The target is a DUF4258 domain-containing protein from Candidatus Woesearchaeota, possibly a single domain of it.

Target sequence: MMNIRIIKITPATVLKVFDKHNVLQEEIEQALRNGRPRIRTAGAEQYVAIGKAKDRHLTIFFRYDASTKEAEITTAYPSSEKQIKAYKKR

Starting nanobody (VHH), numbered sequentially along the chain: EVQLQASGGGLVQAGGSLRLSCAASGRISSTDFMAWFRQAPGKEREFVTAILLSSGRASYTDSVKGRFTISRDNAKNTVYLEMNSLKPEDTAVYYCATLPVGSSGGLTNAADYRYWGQGTQVTVSS

In silico complex, binder last:
């Protein structure tokens, strides 16, 4: 089980997810900490989570450092209906 | 150092409209957010809307979506809040504030904002 101690998001990523996807930094943090995130690998050291923020589900891509337990967010966007249905079945 | 001046409040009947202005003096970066918060009597200051100055992209709290519009004029270092279809529950002191991108915390959390304007009263009568 992945334990995320620190969620890191750079200023560039904060601007990107807000400007392109209308996603707030606090939504990403809520989805990962309290949103019952479902996490899978997305490649070498890359992961994707689907978790619930207050008003919607987010799909969040991040890199994870197991030694520091830090997740660095690379992007996030609102989850599709297909992704939400798959999330809810499990 | 940034100074913010909010203006445009007043008394209006339900269904009416108002336009608030927030003028900034001092150093404002295009990568900053400017936001409006409001505080009703006996309540905490709550997020209303914010705009990213570089792109004009905005975020709104659910209760004002479709009724309020935030905009910016970067040449005048001013943001505006057009409030339409006003309701008695919109009655509050409205504050503008700035948040640099990359600050810890979130866009909707008043405690994370560093510079605040004086409030302007909006009163919506039934």
């Amino acid at each position: 089980m992945m334990n995320i101690r620190i969620i890191k998001i750079t200023p560039a990523t904060v601007l990107k997810v807000f400007d392109k996807h209308n996603v707030l930094q606090e939504e990403i943090e809520q989805a990962l900490r309290n949103g019952r995130p479902r996490i899978r690998t997305a490649g070498a050291e890359q992961y994707v989570a689907i978790g619930k923020a207050k008003d919607r589900h987010l799909t969040i891509f991040f890199r994870y450092d197991a030694s520091t337990k830090e997740a660095e967010i690379t992007t996030a966007y609102p989850s599709s209906e297909k992704q939400i249905k798959a999330y809810k079945k499990r | 150092e940034v100074q913010l001046q909010a203006s445009g409040g007043g008394l209006v009947q339900a269904g009416g409209s108002l336009r608030l202005s927030c003028a900034a003096s001092g150093r404002i970066s295009s990568t900053d957010f400017m936001a409006w918060f409001r505080q009703a009597p006996g309540k905490e200051r709550e997020f209303v809307t914010a705009i990213l100055l570089s792109s004009g992209r905005a975020s709104y709290t659910d209760s004002v979506k479709g009724r309020f519009t935030i905009s910016r004029d970067n040449a005048k270092n001013t943001v505006y809040l057009e409030m339409n279809s006003l309701k008695p529950e919109d009655t509050a002191v409205y504050y503008c504030a700035t948040l640099p991108v990359g600050s810890s915390g979130g866009l909707t959390n008043a405690a994370d904002y560093r510079y605040w304007g004086q409030g302007t009263q909006v009163t919506v009568s039934s």

All structures and effects on binding described here come from computational prediction, not from laboratory tests.

The first candidate carries A58G, in CDR2. Its predicted binding is on par with that of the parent, here the starting nanobody. A58 only grazes the target's F18 and N22, and glycine does the same, so the methyl group appears to contribute little. The parent stays as it is.

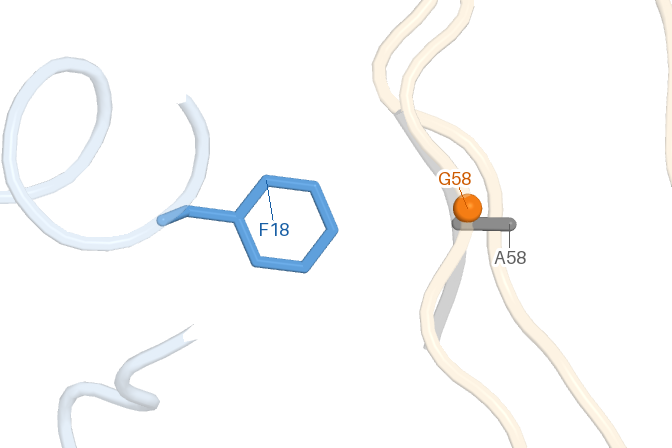
A58G is shown near the target's F18, with the old side chain in gray, the new one in orange and target residues in blue. The close-ups each come from a single predicted structure, whose polar contacts are dashed; the text counts only contacts that most of the models share.

The predicted effect of S59R, also in CDR2, is stronger binding. Serine rests against the target's F18 alone. Arginine keeps that contact, reaches L24, hydrogen-bonds to the backbone of N22 and forms a salt bridge with E27. The binder's L107 now meets L24 as well. Arginine seems to suit this spot because its long stem can lie along hydrophobic residues while its tip finds polar partners, apparently outweighing the nearby positive charge of the target's R56. This candidate becomes the parent.

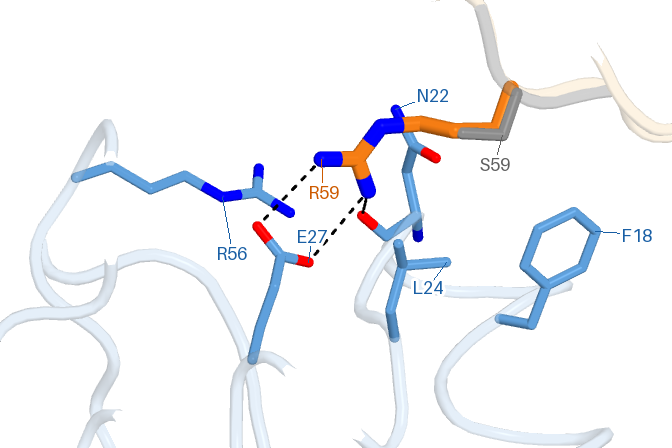
S59R is shown with the target's F18, N22, L24, E27 and R56.

If we introduce R57D in CDR2, the prediction is much looser binding. In the parent, R57 lies against the target's F18 and D19. With aspartate, the model cannot place the nanobody reliably, so there are no new contacts to read. A plausible cause is repulsion between the new carboxylate and D19. We keep R57.

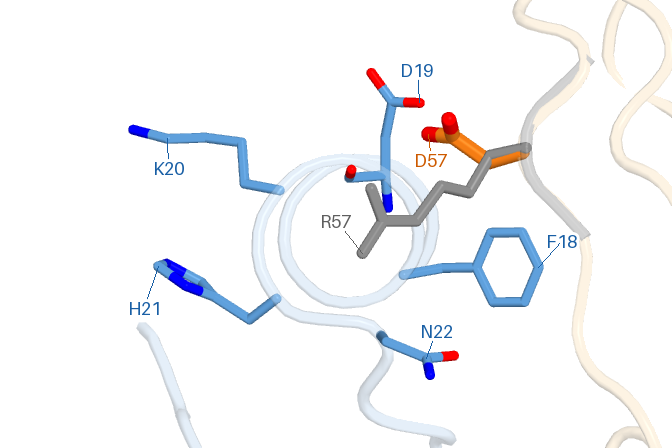
R57D is overlaid on the parent's pose, with the target's F18, D19, K20, H21 and N22.

Next, G102T in CDR3 is compared with the parent, and its modelled binding is judged better. Threonine, like glycine, only brushes the target's P11, but the neighboring binder residue V101 gains contact with V14. The benefit may be indirect: a β-branched residue restricts the backbone far more than glycine does and could hold the loop against the target's helix. G102T is carried forward.

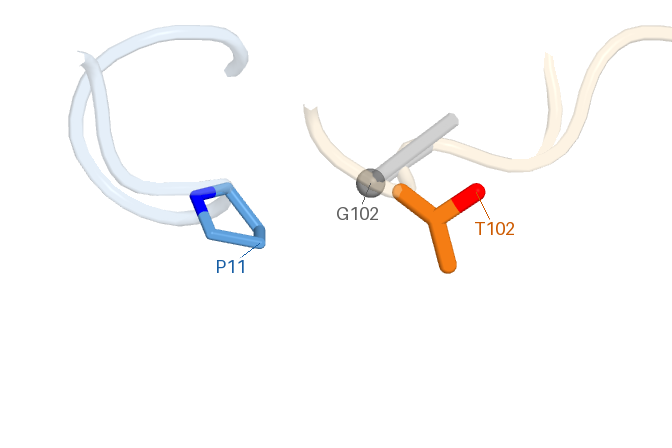
G102T is shown beside the target's P11.

Given G106R, again in CDR3, predicted binding rises. Glycine hardly reaches the target's E26, whereas arginine lies against it. This helical stretch of the target is acidic, with E26, E27 and E29, so the added contact and the complementary charge probably both help. The substitution joins the parent.

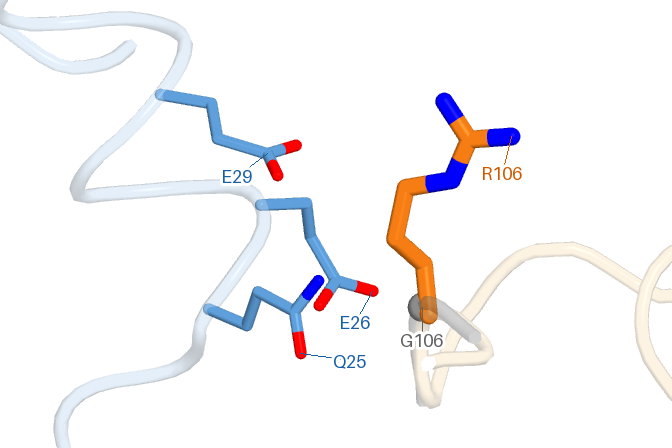
G106R is shown with the target's Q25, E26 and E29.

With L52Q+G105T, in CDR2 and CDR3 respectively, computed binding is better than the parent's. Glutamine at 52 covers the target's L15 and F18, as leucine did. At 105, a marginal contact with Q25 gives way to a backbone hydrogen bond with it, and the threonine also sits against V14.

The neighbors adjust too. The binder's F33 reaches L15, S103 makes a backbone hydrogen bond to Q25, and R106 leans on Q25, while R57 loses a hydrogen bond to the backbone of D19. Much of the visible gain is in CDR3, but we cannot divide the credit between substitutions made together. Both are carried forward.

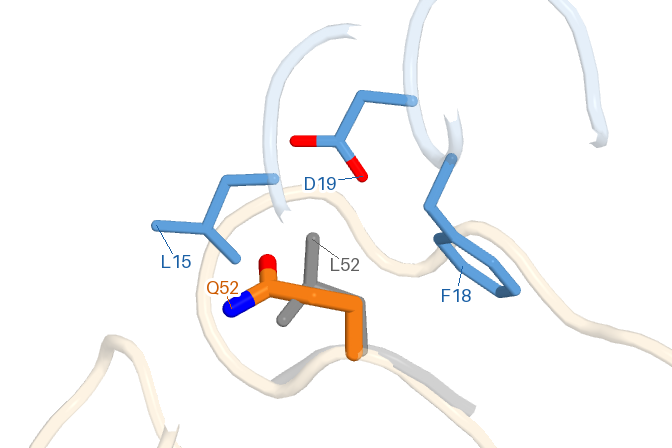
L52Q is shown with the target's L15, F18 and D19.

The expected effect of S103T+L107F, both in CDR3, is weaker binding. Threonine preserves the backbone hydrogen bond from 103 to the target's Q25. Phenylalanine keeps leucine's contacts with F18 and L24 and its backbone hydrogen bond to E26, and adds packing against E26. However, the binder's R106 comes away from Q25. Extra bulk may distort a loop that already fits, though either substitution could be responsible. Neither is kept.

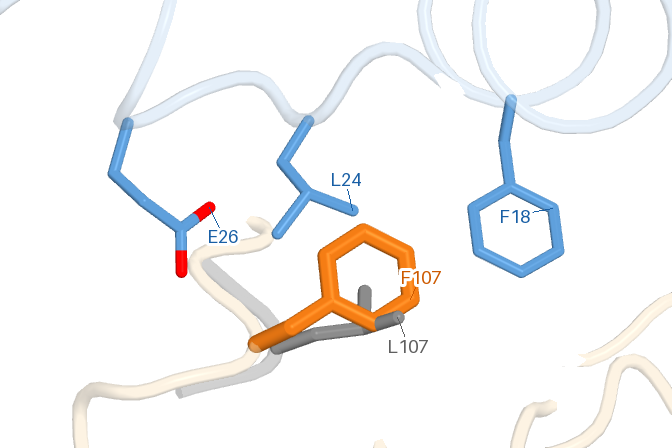
L107F is shown with the target's F18, L24 and E26.

If we make S104K in CDR3, the model shows steady binding. Serine and lysine both merely skim the target's Q25, and the new positive charge finds no partner. The binder's R57 regains its hydrogen bond to the backbone of D19, without evident benefit. The parent is unchanged.

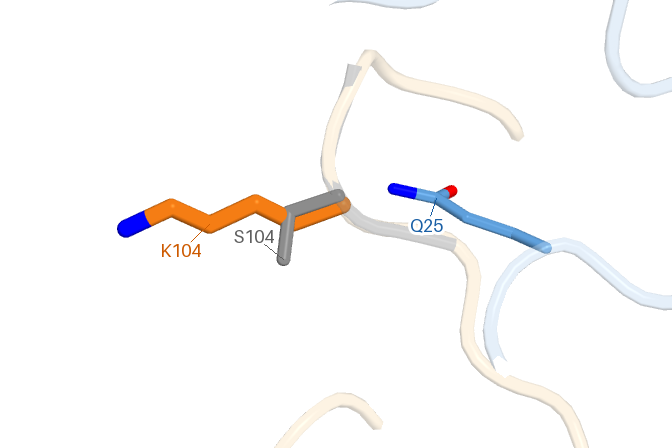
S104K is shown near the target's Q25.

The R57S candidate is judged equivalent to the parent in predicted binding. Serine still touches the target's F18 but gives up D19, while the binder's A58 gains a backbone hydrogen bond to N22. Compare this with R57D: since the arginine can go at no clear cost, the damage there probably came from placing an acid beside D19. With no gain from serine, the parent retains R57.

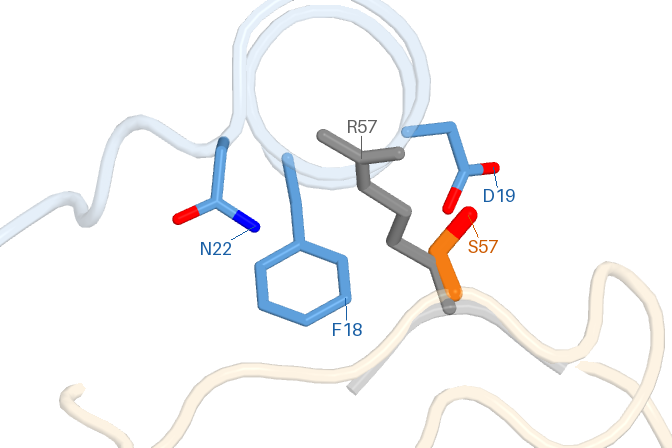
R57S is shown with the target's F18, D19 and N22.

With F33A in CDR1, computed binding drops sharply. The phenylalanine ring lies against the target's L15 and F18, whereas alanine makes no consistent contact with the target. The binder's T105 also loses V14. Removing the ring likely leaves a gap over the hydrophobic face of the helix and may deprive CDR3 of support. F33 stays.

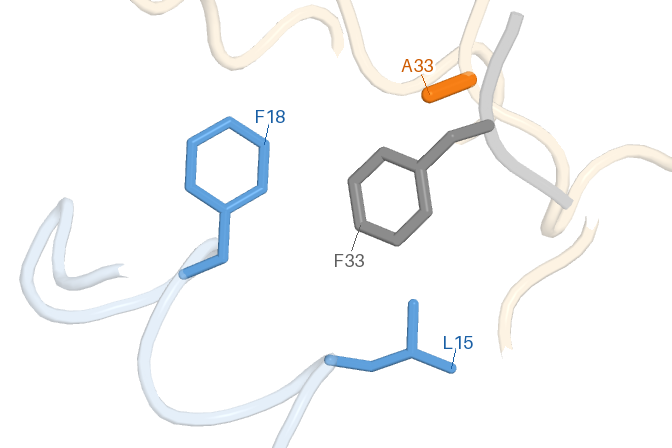
F33A is shown with the target's L15 and F18.

After Q52I, predicted binding is worse than the parent's. Isoleucine touches the target's L15 and F18, just as glutamine does, but the binder's F33 loses L15. That contact was also absent with leucine at 52, so glutamine may give the ring more room to settle. Greater hydrophobicity does not guarantee a better fit, even beside a hydrophobic patch. We keep Q52.

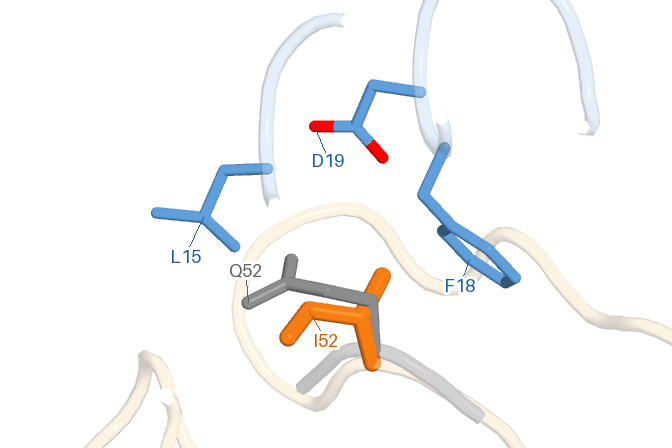
Q52I is shown with the target's L15, F18 and D19.

The computed result of R59I is that binding weakens. Isoleucine maintains the contacts with the target's F18 and L24, but it can make neither the hydrogen bond to the N22 backbone nor the salt bridge with E27. This suggests that arginine's polar tip is an important part of its advantage, worth more than any relief from moving a positive charge away from the target's R56. R59 remains.

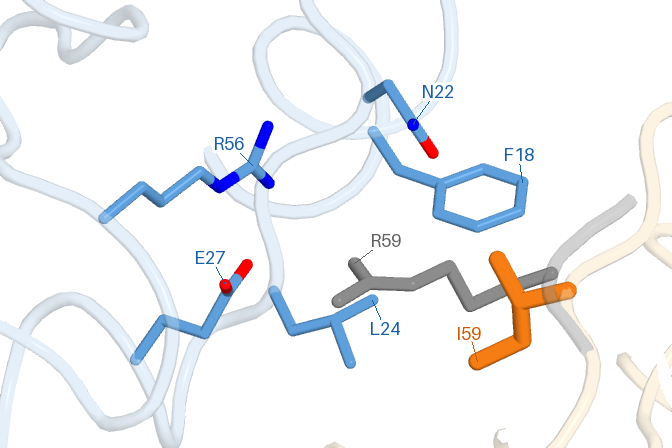
R59I is shown with the target's F18, N22, L24, E27 and R56.

If we introduce T31L+F33V in CDR1, we see much looser predicted binding. In the parent, both residues contact the target's L15, and F33 also covers F18. The candidate has no dependable bound arrangement to inspect. Given F33A, loss of the aromatic ring is a reasonable suspect, but T31L may contribute. The pair is set aside.

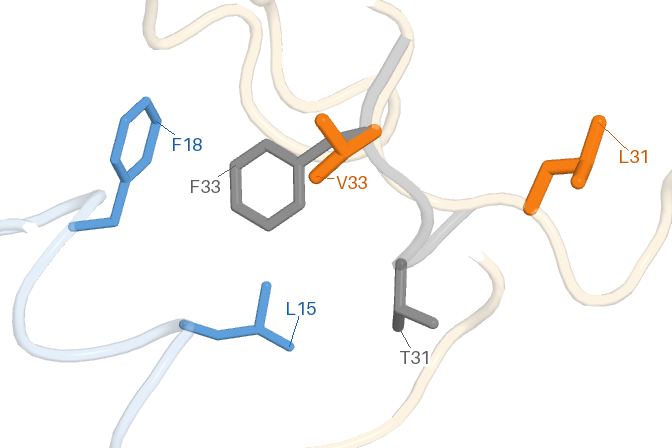
T31L+F33V is overlaid on the parent's pose, with the target's L15 and F18.

When T105V is compared with the parent, its modelled binding is judged worse. Valine has nearly the shape of threonine, and it keeps both the contact with the target's V14 and the backbone hydrogen bond to Q25. What disappears is the backbone hydrogen bond between the binder's S103 and Q25. Because the substitution replaces a hydroxyl with a methyl, we can infer that the hydroxyl may help organize this part of CDR3. T105 is retained.

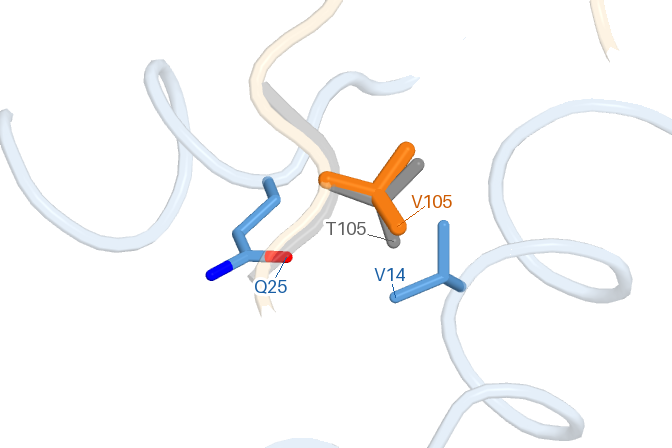
T105V is shown with the target's V14 and Q25.

Given T31L+S104D, in CDR1 and CDR3, expected binding falls. Leucine at 31 fails to hold threonine's contact with the target's L15, and aspartate at 104 stays as peripheral to Q25 as serine was. The binder's D32 now meets L15 and R57 forms a salt bridge with D19, but Q52 loses L15, S55 loses its hydrogen bond to D19, and T105 loses V14.

These scattered changes suggest that the nanobody shifts on the helix. Either the larger residue at 31 or an added acid near the target's acidic stretch could be the cause. Neither substitution is adopted.

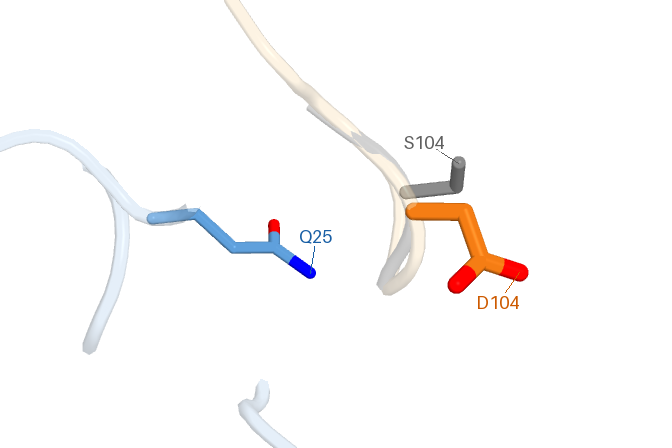
S104D is shown near the target's Q25.

With T31S+T105V, predicted binding is worse than that of the parent. Serine, lacking threonine's methyl, makes only glancing contact with the target's L15. Valine again keeps V14 and its backbone hydrogen bond to Q25, while the binder's S103 loses its bond to Q25 and R106 also slips off that residue. T105V was unfavorable alone, so we cannot tell whether T31S adds to the cost. The parent stands.

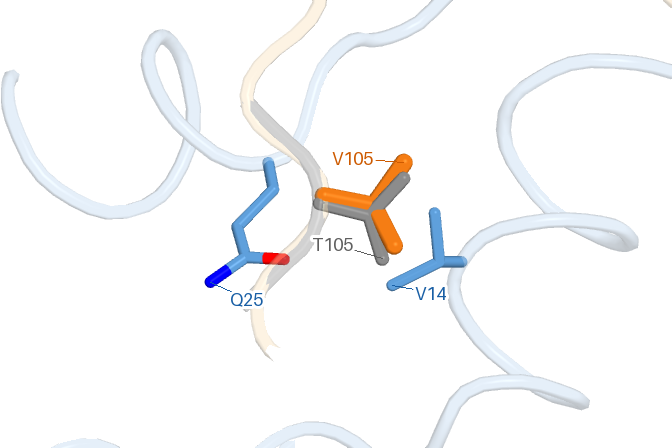
T105V is shown with the target's V14 and Q25.

The best design overall is therefore the one carrying L52Q+S59R+G102T+G105T+G106R. It is predicted to bind far better than the starting nanobody, and its interface is modelled with confidence. That model also shows salt bridges from the binder's R106 to the target's E29, and from framework residue D62 to the target's K54, although D62 remains close to the like-charged D55.

Final sequence: EVQLQASGGGLVQAGGSLRLSCAASGRISSTDFMAWFRQAPGKEREFVTAIQLSSGRARYTDSVKGRFTISRDNAKNTVYLEMNSLKPEDTAVYYCATLPVTSSTRLTNAADYRYWGQGTQVTVSS

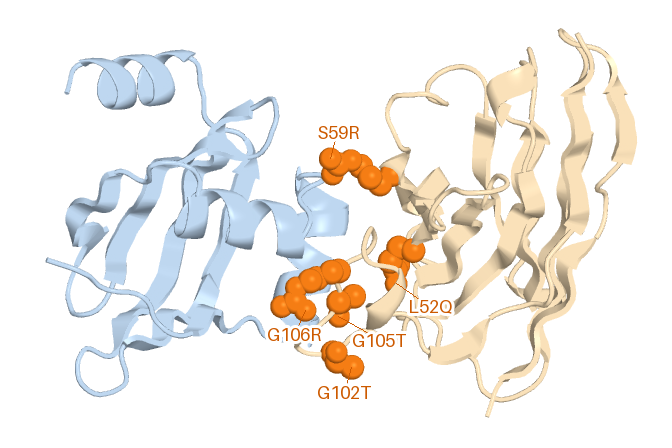
The whole final complex is shown with the target in pale blue, the binder in pale orange and the side chains that differ from the start as orange spheres.

For this target, the predictions favor close hydrophobic coverage of the helix face formed by P11, V14, L15 and F18. On the binder, that means an aromatic ring at 33, supported by T31, V101 and L107, with glutamine preferred to isoleucine at 52. They also favor arginine toward the target's acidic stretch: at 59, where it spans F18 and L24 to reach N22 and E27, and at 106, beside E26 and E29. In CDR3, they favor threonine over glycine at 102 and over valine at 105, in a loop whose backbone hydrogen-bonds to the target's Q25 and E26.

The binder tolerates glycine at 58, serine at 57 and lysine at 104 with no predicted gain. The predictions argue most strongly against shrinking F33 or putting an acid at 57 beside the target's D19, and also against trading the polar groups at 52, 59 and 105 for branched hydrocarbons. Changes at 31, 103 and 107, and an acid at 104, appear only in unfavorable pairs, so they call for caution while their individual effects remain unresolved.